The target was a cysteine dioxygenase family protein from Pseudonocardiales.

Target sequence: MRLAAHPEWWRPLVDYRTDTRWYRLLERAEQHEVWLLSWLPGQGTDLHDHGPASGAFAIAAGTLTERVVAAKPGGSPVEVTRALAAGRCRAFGPHYVHQVTNTGAVPAVSVHVYTPGLTMMNRYRVEPGELRHAAAERAGVDW

Starting minibinder: MRLVKRRRISEDDDGNATYEYIFEDPDTGELRRVRVLRRVFFPSEGLIVGELLAMARLAPTDEPFDFELVDAADDDQ

Predicted structure:
Amino acid sequence: MRLAAHPEWWRPLVDYRTDTRWYRLLERAEQHEVWLLSWLPGQGTDLHDHGPASGAFAIAAGTLTERVVAAKPGGSPVEVTRALAAGRCRAFGPHYVHQVTNTGAVPAVSVHVYTPGLTMMNRYRVEPGELRHAAAERAGVDW
Amino acid sequence: MRLVKRRRISEDDDGNATYEYIFEDPDTGELRRVRVLRRVFFPSEGLIVGELLAMARLAPTDEPFDFELVDAADDDQ
Repeated sequence: MRLAAHPEWWRPLVDYRTDTRWYRLLERAEQHEVWLLSWLPGQGTDLHDHGPASGAFAIAAGTLTERVVAAKPGGSPVEVTRALAAGRCRAFGPHYVHQVTNTGAVPAVSVHVYTPGLTMMNRYRVEPGELRHAAAERAGVDW
Repeated sequence: MRLVKRRRISEDDDGNATYEYIFEDPDTGELRRVRVLRRVFFPSEGLIVGELLAMARLAPTDEPFDFELVDAADDDQ
């Protein structure tokens, strides 16, 4: 678990906020972005995707709960929920809908990458029989 | 996908480095190569973030996947 074993690069950069999740852009390049996030207990996201961006994230400290929701033609959306402890990583392509929350009792830290960089996010709600688009948001503006 | 090899193949005067990652599909044996250009401040940061970026580039549009970051023994050769 290299990320959890090498805190020297991210620990001096990380901060925490009680009113909302803390996040920080670490790198913006022509073909990608890298973000550092922290999550106090109870903090999380809405159900969202990243539009056309693909991504990956790794848990650097603590545990995060990821809820994944996929639309199913002709039926109710399929949902999977999993706990991701430090050292776990997930990769995903465009239009991957998920919600990430710290349901634990200790702070969590994660590193997120996007390729190409984030331009937008869509928010969703699950309603009977559908995954409903609720909003489109520009990255870095509506966070 | 399983990381088989990672190496730094170039570095410019500004501290940007190109890393090459080779992955193997464990079901088919197919090899995939990804090159990532990054500015690296710490050796461990560059290795970790580069691997995340490489995996993000390999992610299929309709099939997310788990992976583990590995301690690659294939340093620059």

All structures and effects described here were computed by a predictive model, and none was measured.

## Trial 1: R38M, R57Y, F65Y

Binder Arg38 formed a salt bridge with target Glu27, Arg57 rested on target Thr115, and strand residue Phe65 packed and backbone-bonded with target Ala91. Substituting all three reduced predicted binding. No reliable pose emerged, so the cause was uncertain, although methionine could not have kept the salt bridge.

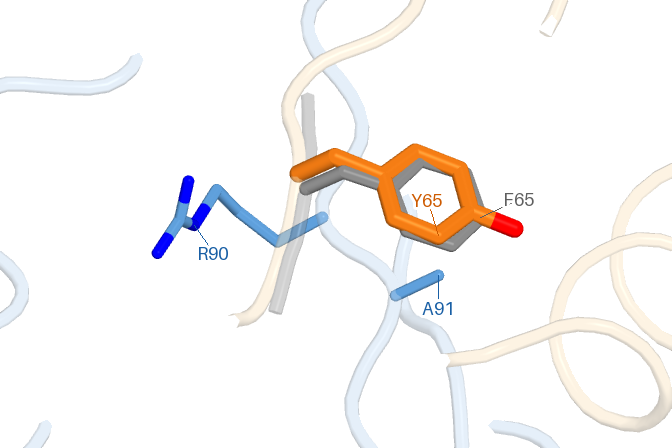
F65Y beside target Arg90 and Ala91, with the old side chain gray, the new one orange and target residues blue. These views use one predicted model apiece and draw its polar contacts as dashes; some don't hold up in repeat predictions, and the text doesn't count them.

## Trial 2: S44P, E45R, P60K

In the binder's helix, Ser44 contacted target His6 and Glu8, while Glu45 lay on target Trp9 near the like-charged Glu27. Loop residue Pro60 grazed target Gly93. Predicted binding improved, making this the running best. Pro44 packed on target His6 and Trp9, Arg45 kept Trp9 and hydrogen-bonded to the target's Leu26 backbone, and Lys60 stayed peripheral. Relief of charge repulsion may have contributed.

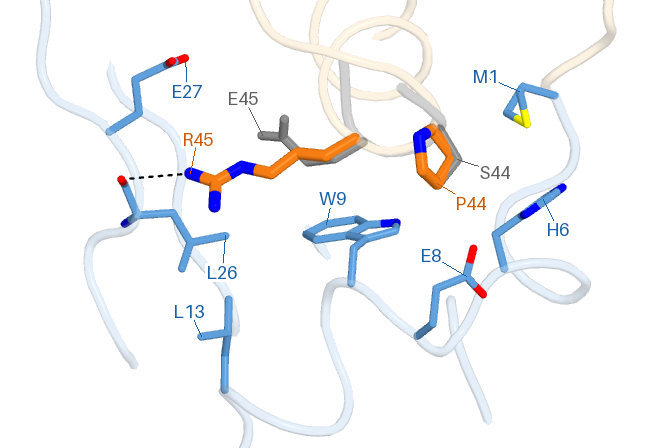
S44P and E45R near target His6, Glu8, Trp9, Leu26 and Glu27.

## Trial 3: I48V, M55D, D66M

Binder Ile48 packed on target Leu3 and Trp9, Met55 brushed target Ala56 and Ala91, and Asp66 paired with target Arg88 and Arg90. The variant was far less likely to bind, by the model, and could not be placed confidently. Removing a paired charge and adding one beside nonpolar surface were both plausible costs.

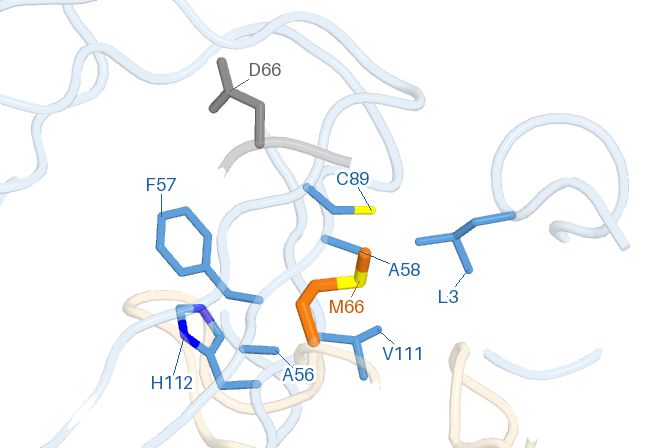
D66M laid onto the earlier pose, with target residues including Phe57 and Cys89.

## Trial 4: A59V

Binder Ala59 sat in a loop against target Ala91 and Phe92. Valine was predicted to impair binding. It kept both partners, but binder Pro44 left target Trp9, and binder Ala56 lost a backbone hydrogen bond to target Ser54. The branched side chain may have nudged the helix.

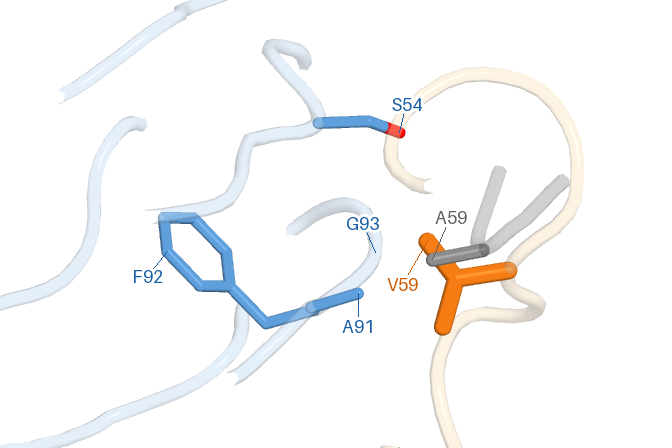
A59V beside target Ser54, Ala91, Phe92 and Gly93.

## Trial 5: L37Y, D71E, D75E

Binder Leu37 and Asp75 had no stable target contact, and Asp71 skimmed target Arg2. This design was superior by the score and became the running best. Tyr37 just reached target His32, Glu75 stayed free, and Glu71 packed on target Met1, perhaps aided by its extra length.

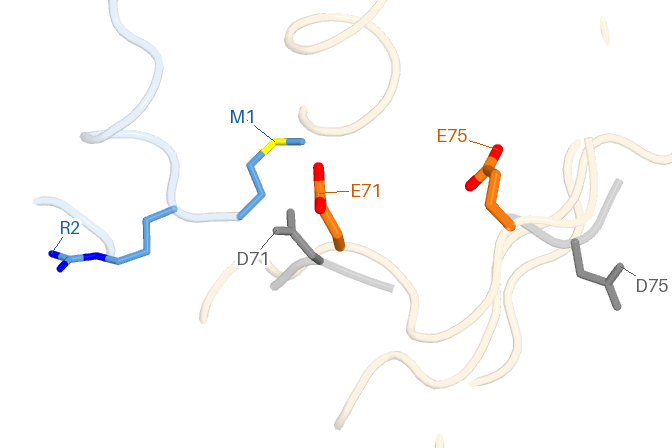
D71E and D75E, with target Met1 and Arg2.

## Trial 6: Y37T, F41K, A56H

Binder Tyr37 grazed target His32, Phe41 leaned on target Glu27, and Ala56 lay against target Gly55. Predicted binding fell sharply, leaving no dependable pose. Histidine may have been too large for such a close approach to the target backbone, though it was not tested alone.

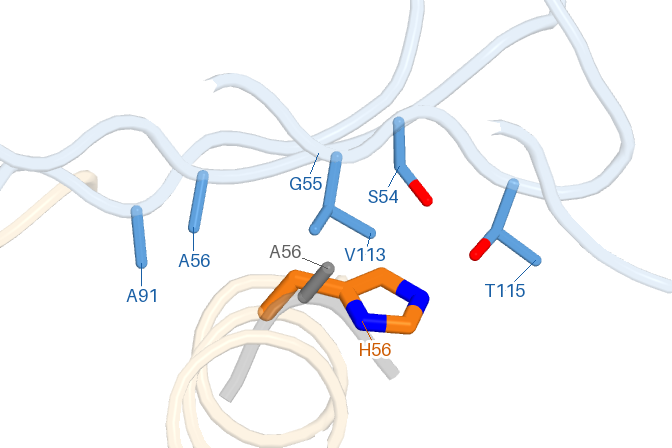
A56H near target Ser54, Gly55 and Ala56.

## Trial 7: R38W, P64I, F67M

Binder Arg38 paired with target Glu27, and Pro64 packed on target Phe92 and Tyr96. Phe67 covered target Ala56, Cys89, Arg90 and Ala91. The substitutions were predicted to diminish binding greatly. Ile64 added target Arg90, but Met67 kept only its backbone bond to target Cys89, and both Trp38 and Arg45 lacked bridges to target Glu27. Lost aromatic packing and charge pairing probably outweighed the gains.

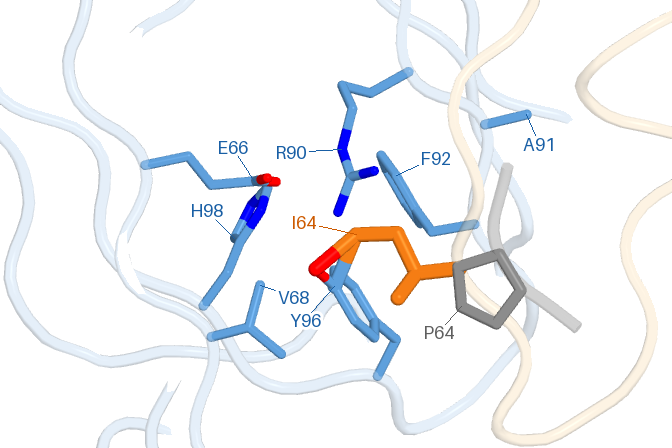
P64I among target Arg90, Phe92 and Tyr96.

## Trial 8: L53A

From the binder's helix, Leu53 packed on target His32 and Val113. With alanine, predicted binding was essentially unchanged, and leucine was retained. Ala53 hardly reached either partner and binder Arg38 lost its salt bridge, but binder Arg57 gained target Gln31 and Thr115, possibly compensating.

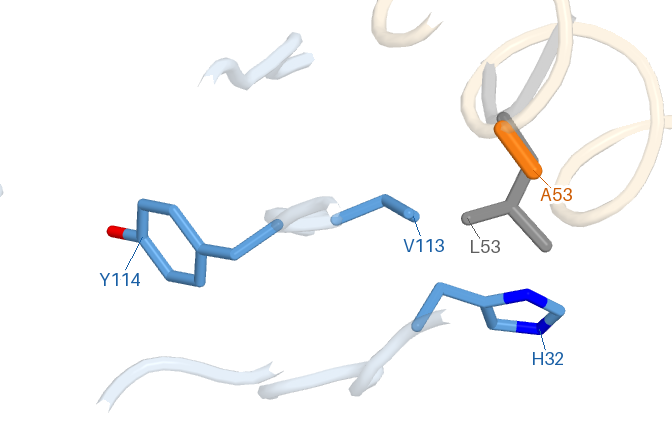
L53A beside target His32, Val113 and Tyr114.

## Trial 9: F41E, L53Y, A59Q

Binder Phe41 contacted target Glu27, Leu53 met target His32 and Val113, and Ala59 met target Ala91 and Phe92. The design was far inferior by the score and had no trustworthy pose. Repulsion from target Glu27 or crowding by the larger side chains could have been responsible.

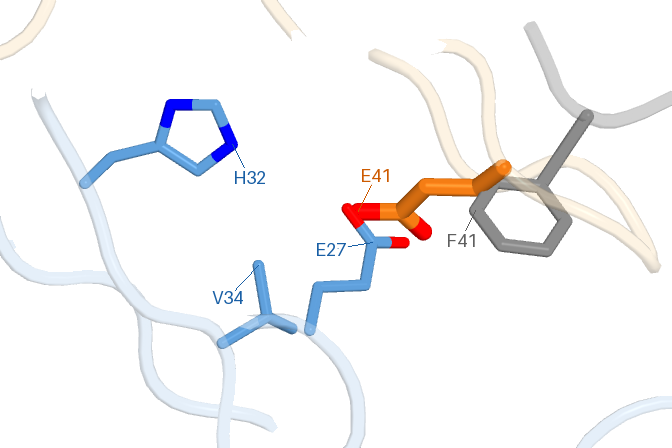
F41E laid onto the earlier pose, near target Glu27, His32 and Val34.

## Trial 10: F41M, R45N, E68L

Binder Phe41 packed on target Glu27, while Arg45 engaged target Trp9, Leu26 and Glu27. Glu68 skirted target Gly87 to Cys89. The model rated the variant less likely to bind. Leu68 settled on target Arg88, but Met41 disengaged and Asn45 kept only target Trp9, suggesting that the contacts around Glu27 mattered.

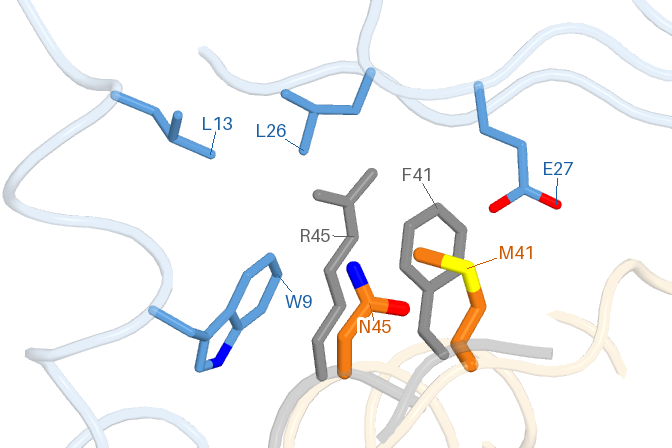
R45N and F41M near target Trp9, Leu26 and Glu27.

## Trial 11: P44D, R45E, E71D

Binder Pro44 rested on target His6 and Trp9, Arg45 bridged to target Glu27, and Glu71 touched target Met1. Predicted binding was reduced. Asp44 approached target Glu8, Glu45 retained only target Trp9, and Asp71 loosened its contact. This acidic patch of the target probably disfavored further acids.

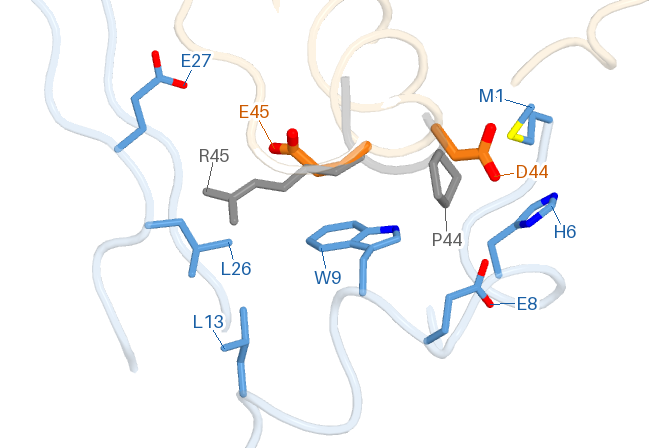
P44D and R45E near target His6, Glu8, Trp9 and Glu27.

## Trial 12: I48S, L53Y, E68R

Binder Ile48 packed on target Met1, Leu3 and Trp9, Leu53 met target His32 and Val113, and Glu68 bordered target Arg88. These substitutions were predicted to impair binding severely. Tyr53 added target Thr115, but Ser48 gave up its packing, Arg68 faced the like-charged target Arg88, and binder Arg45 lost target Trp9 and Glu27. Several costs probably accumulated.

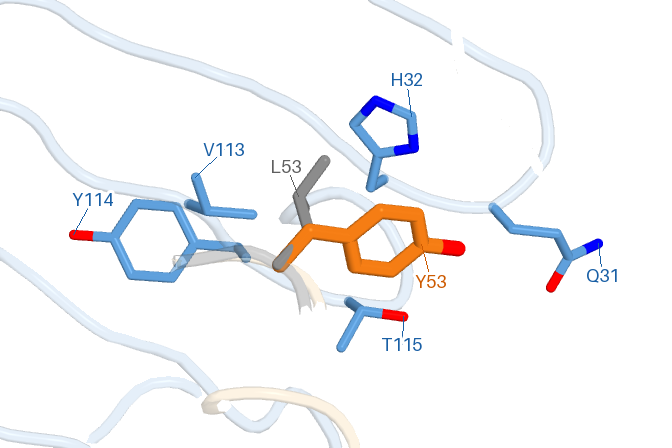
L53Y beside target His32, Val113 and Thr115.

## Trial 13: R45E, K60R, E71D

Binder Arg45 held target Trp9, Leu26 and Glu27, Lys60 grazed target Ser54, Gly93 and Pro94, and Glu71 lay on target Met1. The result was inferior by the score. Arg60 hydrogen-bonded to the backbone of target Pro52 and Thr115, and Asp71 moved to target Arg2. Those gains apparently did not offset placing Glu45 near target Glu27.

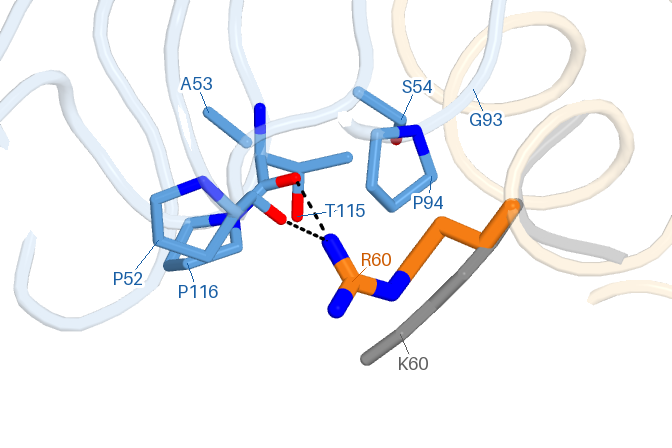
K60R near target Pro52, Ser54 and Thr115.

## Trial 14: R45E, I48E, D66E

Binder Arg45 paired with target Glu27, Ile48 covered target Met1, Leu3 and Trp9, and Asp66 bridged target Arg88 and Arg90. Binding was predicted to be much weaker. The pose shifted: Glu45 lacked the bridge, Glu48 turned to target Met1 and Arg2, and Glu66 stayed charge-paired only with target Arg88. The new helix acids may have unseated the binder.

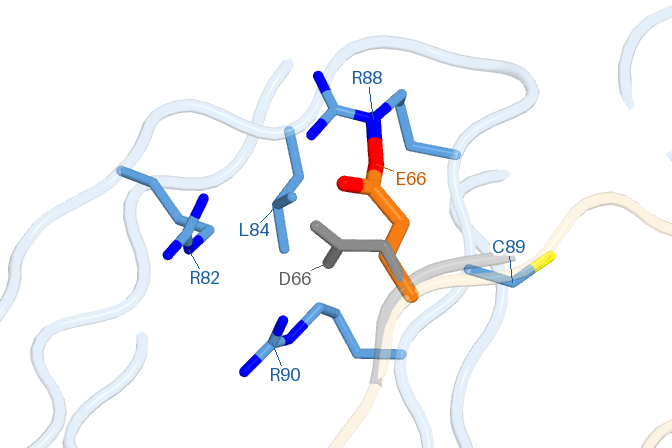
D66E beside target Arg88, Cys89 and Arg90.

## Trial 15: A72I

Binder Ala72, in the tail, had no persistent target contact. Isoleucine was predicted to boost binding and entered the running best. It made no lasting contact either, so the interface did not explain the gain.

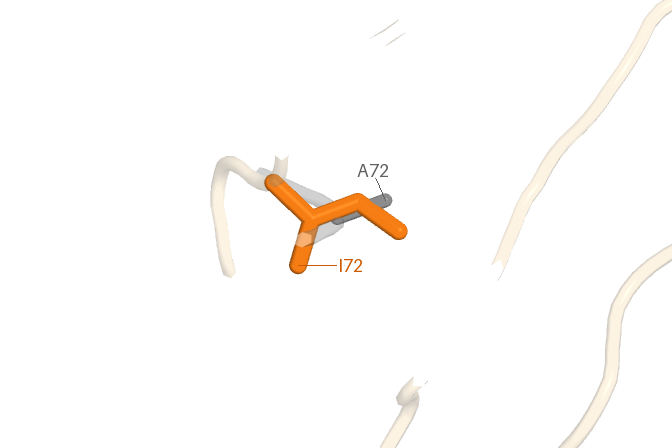
A72I, with no target residue close enough to draw.

## Trial 16: R45K

Binder Arg45 packed on target Trp9 and bridged to target Glu27. Lysine greatly reduced predicted binding. It kept the tryptophan contact but not the salt bridge, and binder Phe41 also left target Glu27. Positive charge alone thus seemed insufficient, with arginine's longer reach and flat guanidinium group probably serving both partners better.

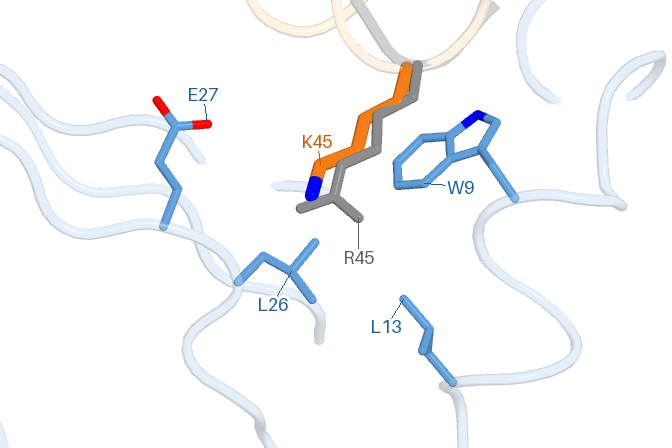
R45K near target Trp9, Leu13, Leu26 and Glu27.

## Trial 17: R45D, I48K, L53A

Binder Arg45 engaged target Trp9 and Glu27, Ile48 met target Leu3 and Trp9, and Leu53 met target His32 and Val113. By the model, this variant was much less likely to bind. Asp45 disengaged, Lys48 moved to target Arg2, and Ala53 kept only target His32. Since L53A alone had been neutral, the charged substitutions were the likelier causes.

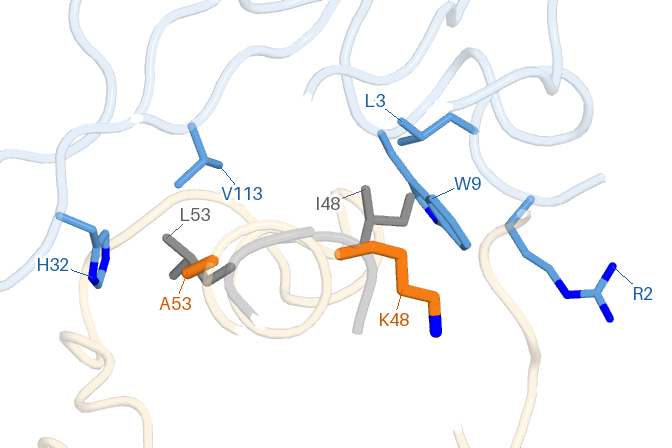
I48K and L53A, with target Arg2, Leu3, Trp9, His32 and Val113.

## Trial 18: I48A, E51Q, V70G

Binder Ile48 packed on target Leu3 and Trp9, while Glu51 and Val70 brushed Leu3. Predicted binding improved, and this became the running best. Gln51 stayed free and Gly70 grazed target Met1, on which binder Ala48 and Leu47 now packed. Binder Leu69 formed a backbone hydrogen bond with Met1, and binder Val49 regained target Trp9. The smaller side chains may have made room for the target's N-terminus.

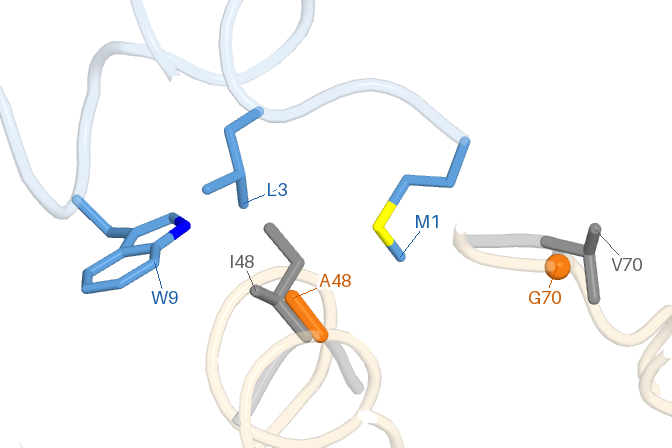
I48A and V70G near target Met1, Leu3 and Trp9.

## Trial 19: A17V, P43S, G46Q

Binder Ala17, Pro43 and Gly46 all lacked stable target contacts. Substituting them was predicted to diminish binding markedly. Val17 and Ser43 remained free and Gln46 grazed target Glu27, while binder Phe41 and Arg45 lost their hold on that glutamate. The start of the helix may have been reshaped.

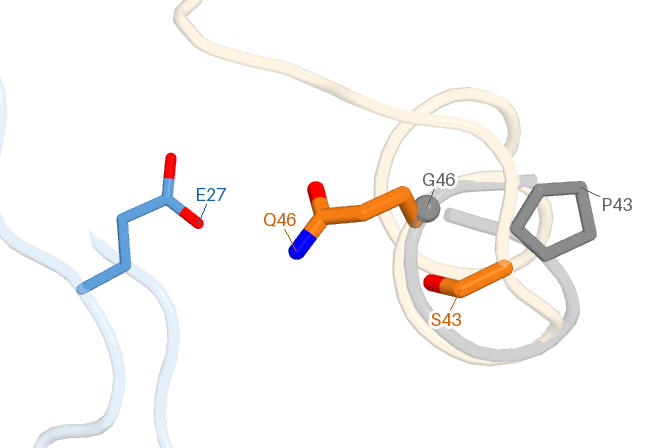
G46Q and P43S, with target Glu27.

## What the predictions favored

The best design came from trial 18 and was predicted, with a confident interface, to bind far better than the start. It carried L37Y, S44P, E45R, I48A, E51Q, P60K, V70G, D71E, A72I and D75E.

Final minibinder: MRLVKRRRISEDDDGNATYEYIFEDPDTGELRRVRVYRRVFFPPRGLAVGQLLAMARLAKTDEPFDFELGEIADEDQ

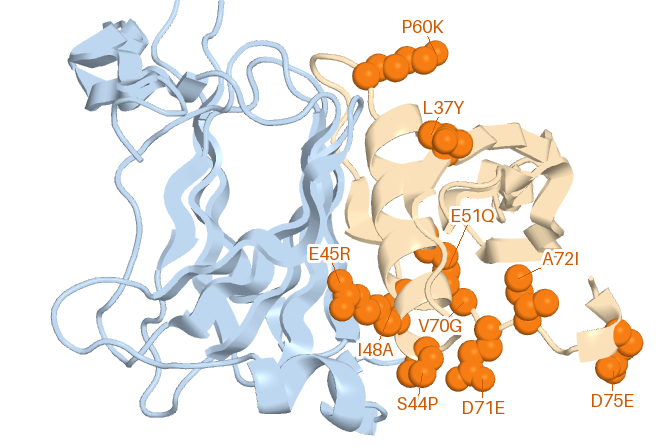
The final complex, with the target pale blue, the binder pale orange and substituted side chains as orange spheres.

The predictions most clearly favored arginine at binder position 45, spanning target Trp9 and Glu27, with binder Arg38, Phe41 and Pro44 around it. Along the binder's helix, nonpolar Val49 met target Trp9 and Val34, and Leu52 met target Ala56, Ala58, Val111 and Val113. Small residues appeared to suit binder positions 56 and 59, while position 53 accepted leucine or alanine.

The binder's strand residues Phe65 and Phe67 supplied packing and backbone bonds to target Ala91 and Cys89, with acidic Asp66 facing target Arg88 and Arg90. Binder Leu47, Ala48, Leu69 and Glu71 gathered around target Met1.

The model disfavored lysine at binder position 45 and valine at 59. On the weaker evidence of combined substitutions, it also disfavored acids near target Glu8 and Glu27, polar or charged residues at binder position 48, tyrosine at 53, and the loss of Phe67.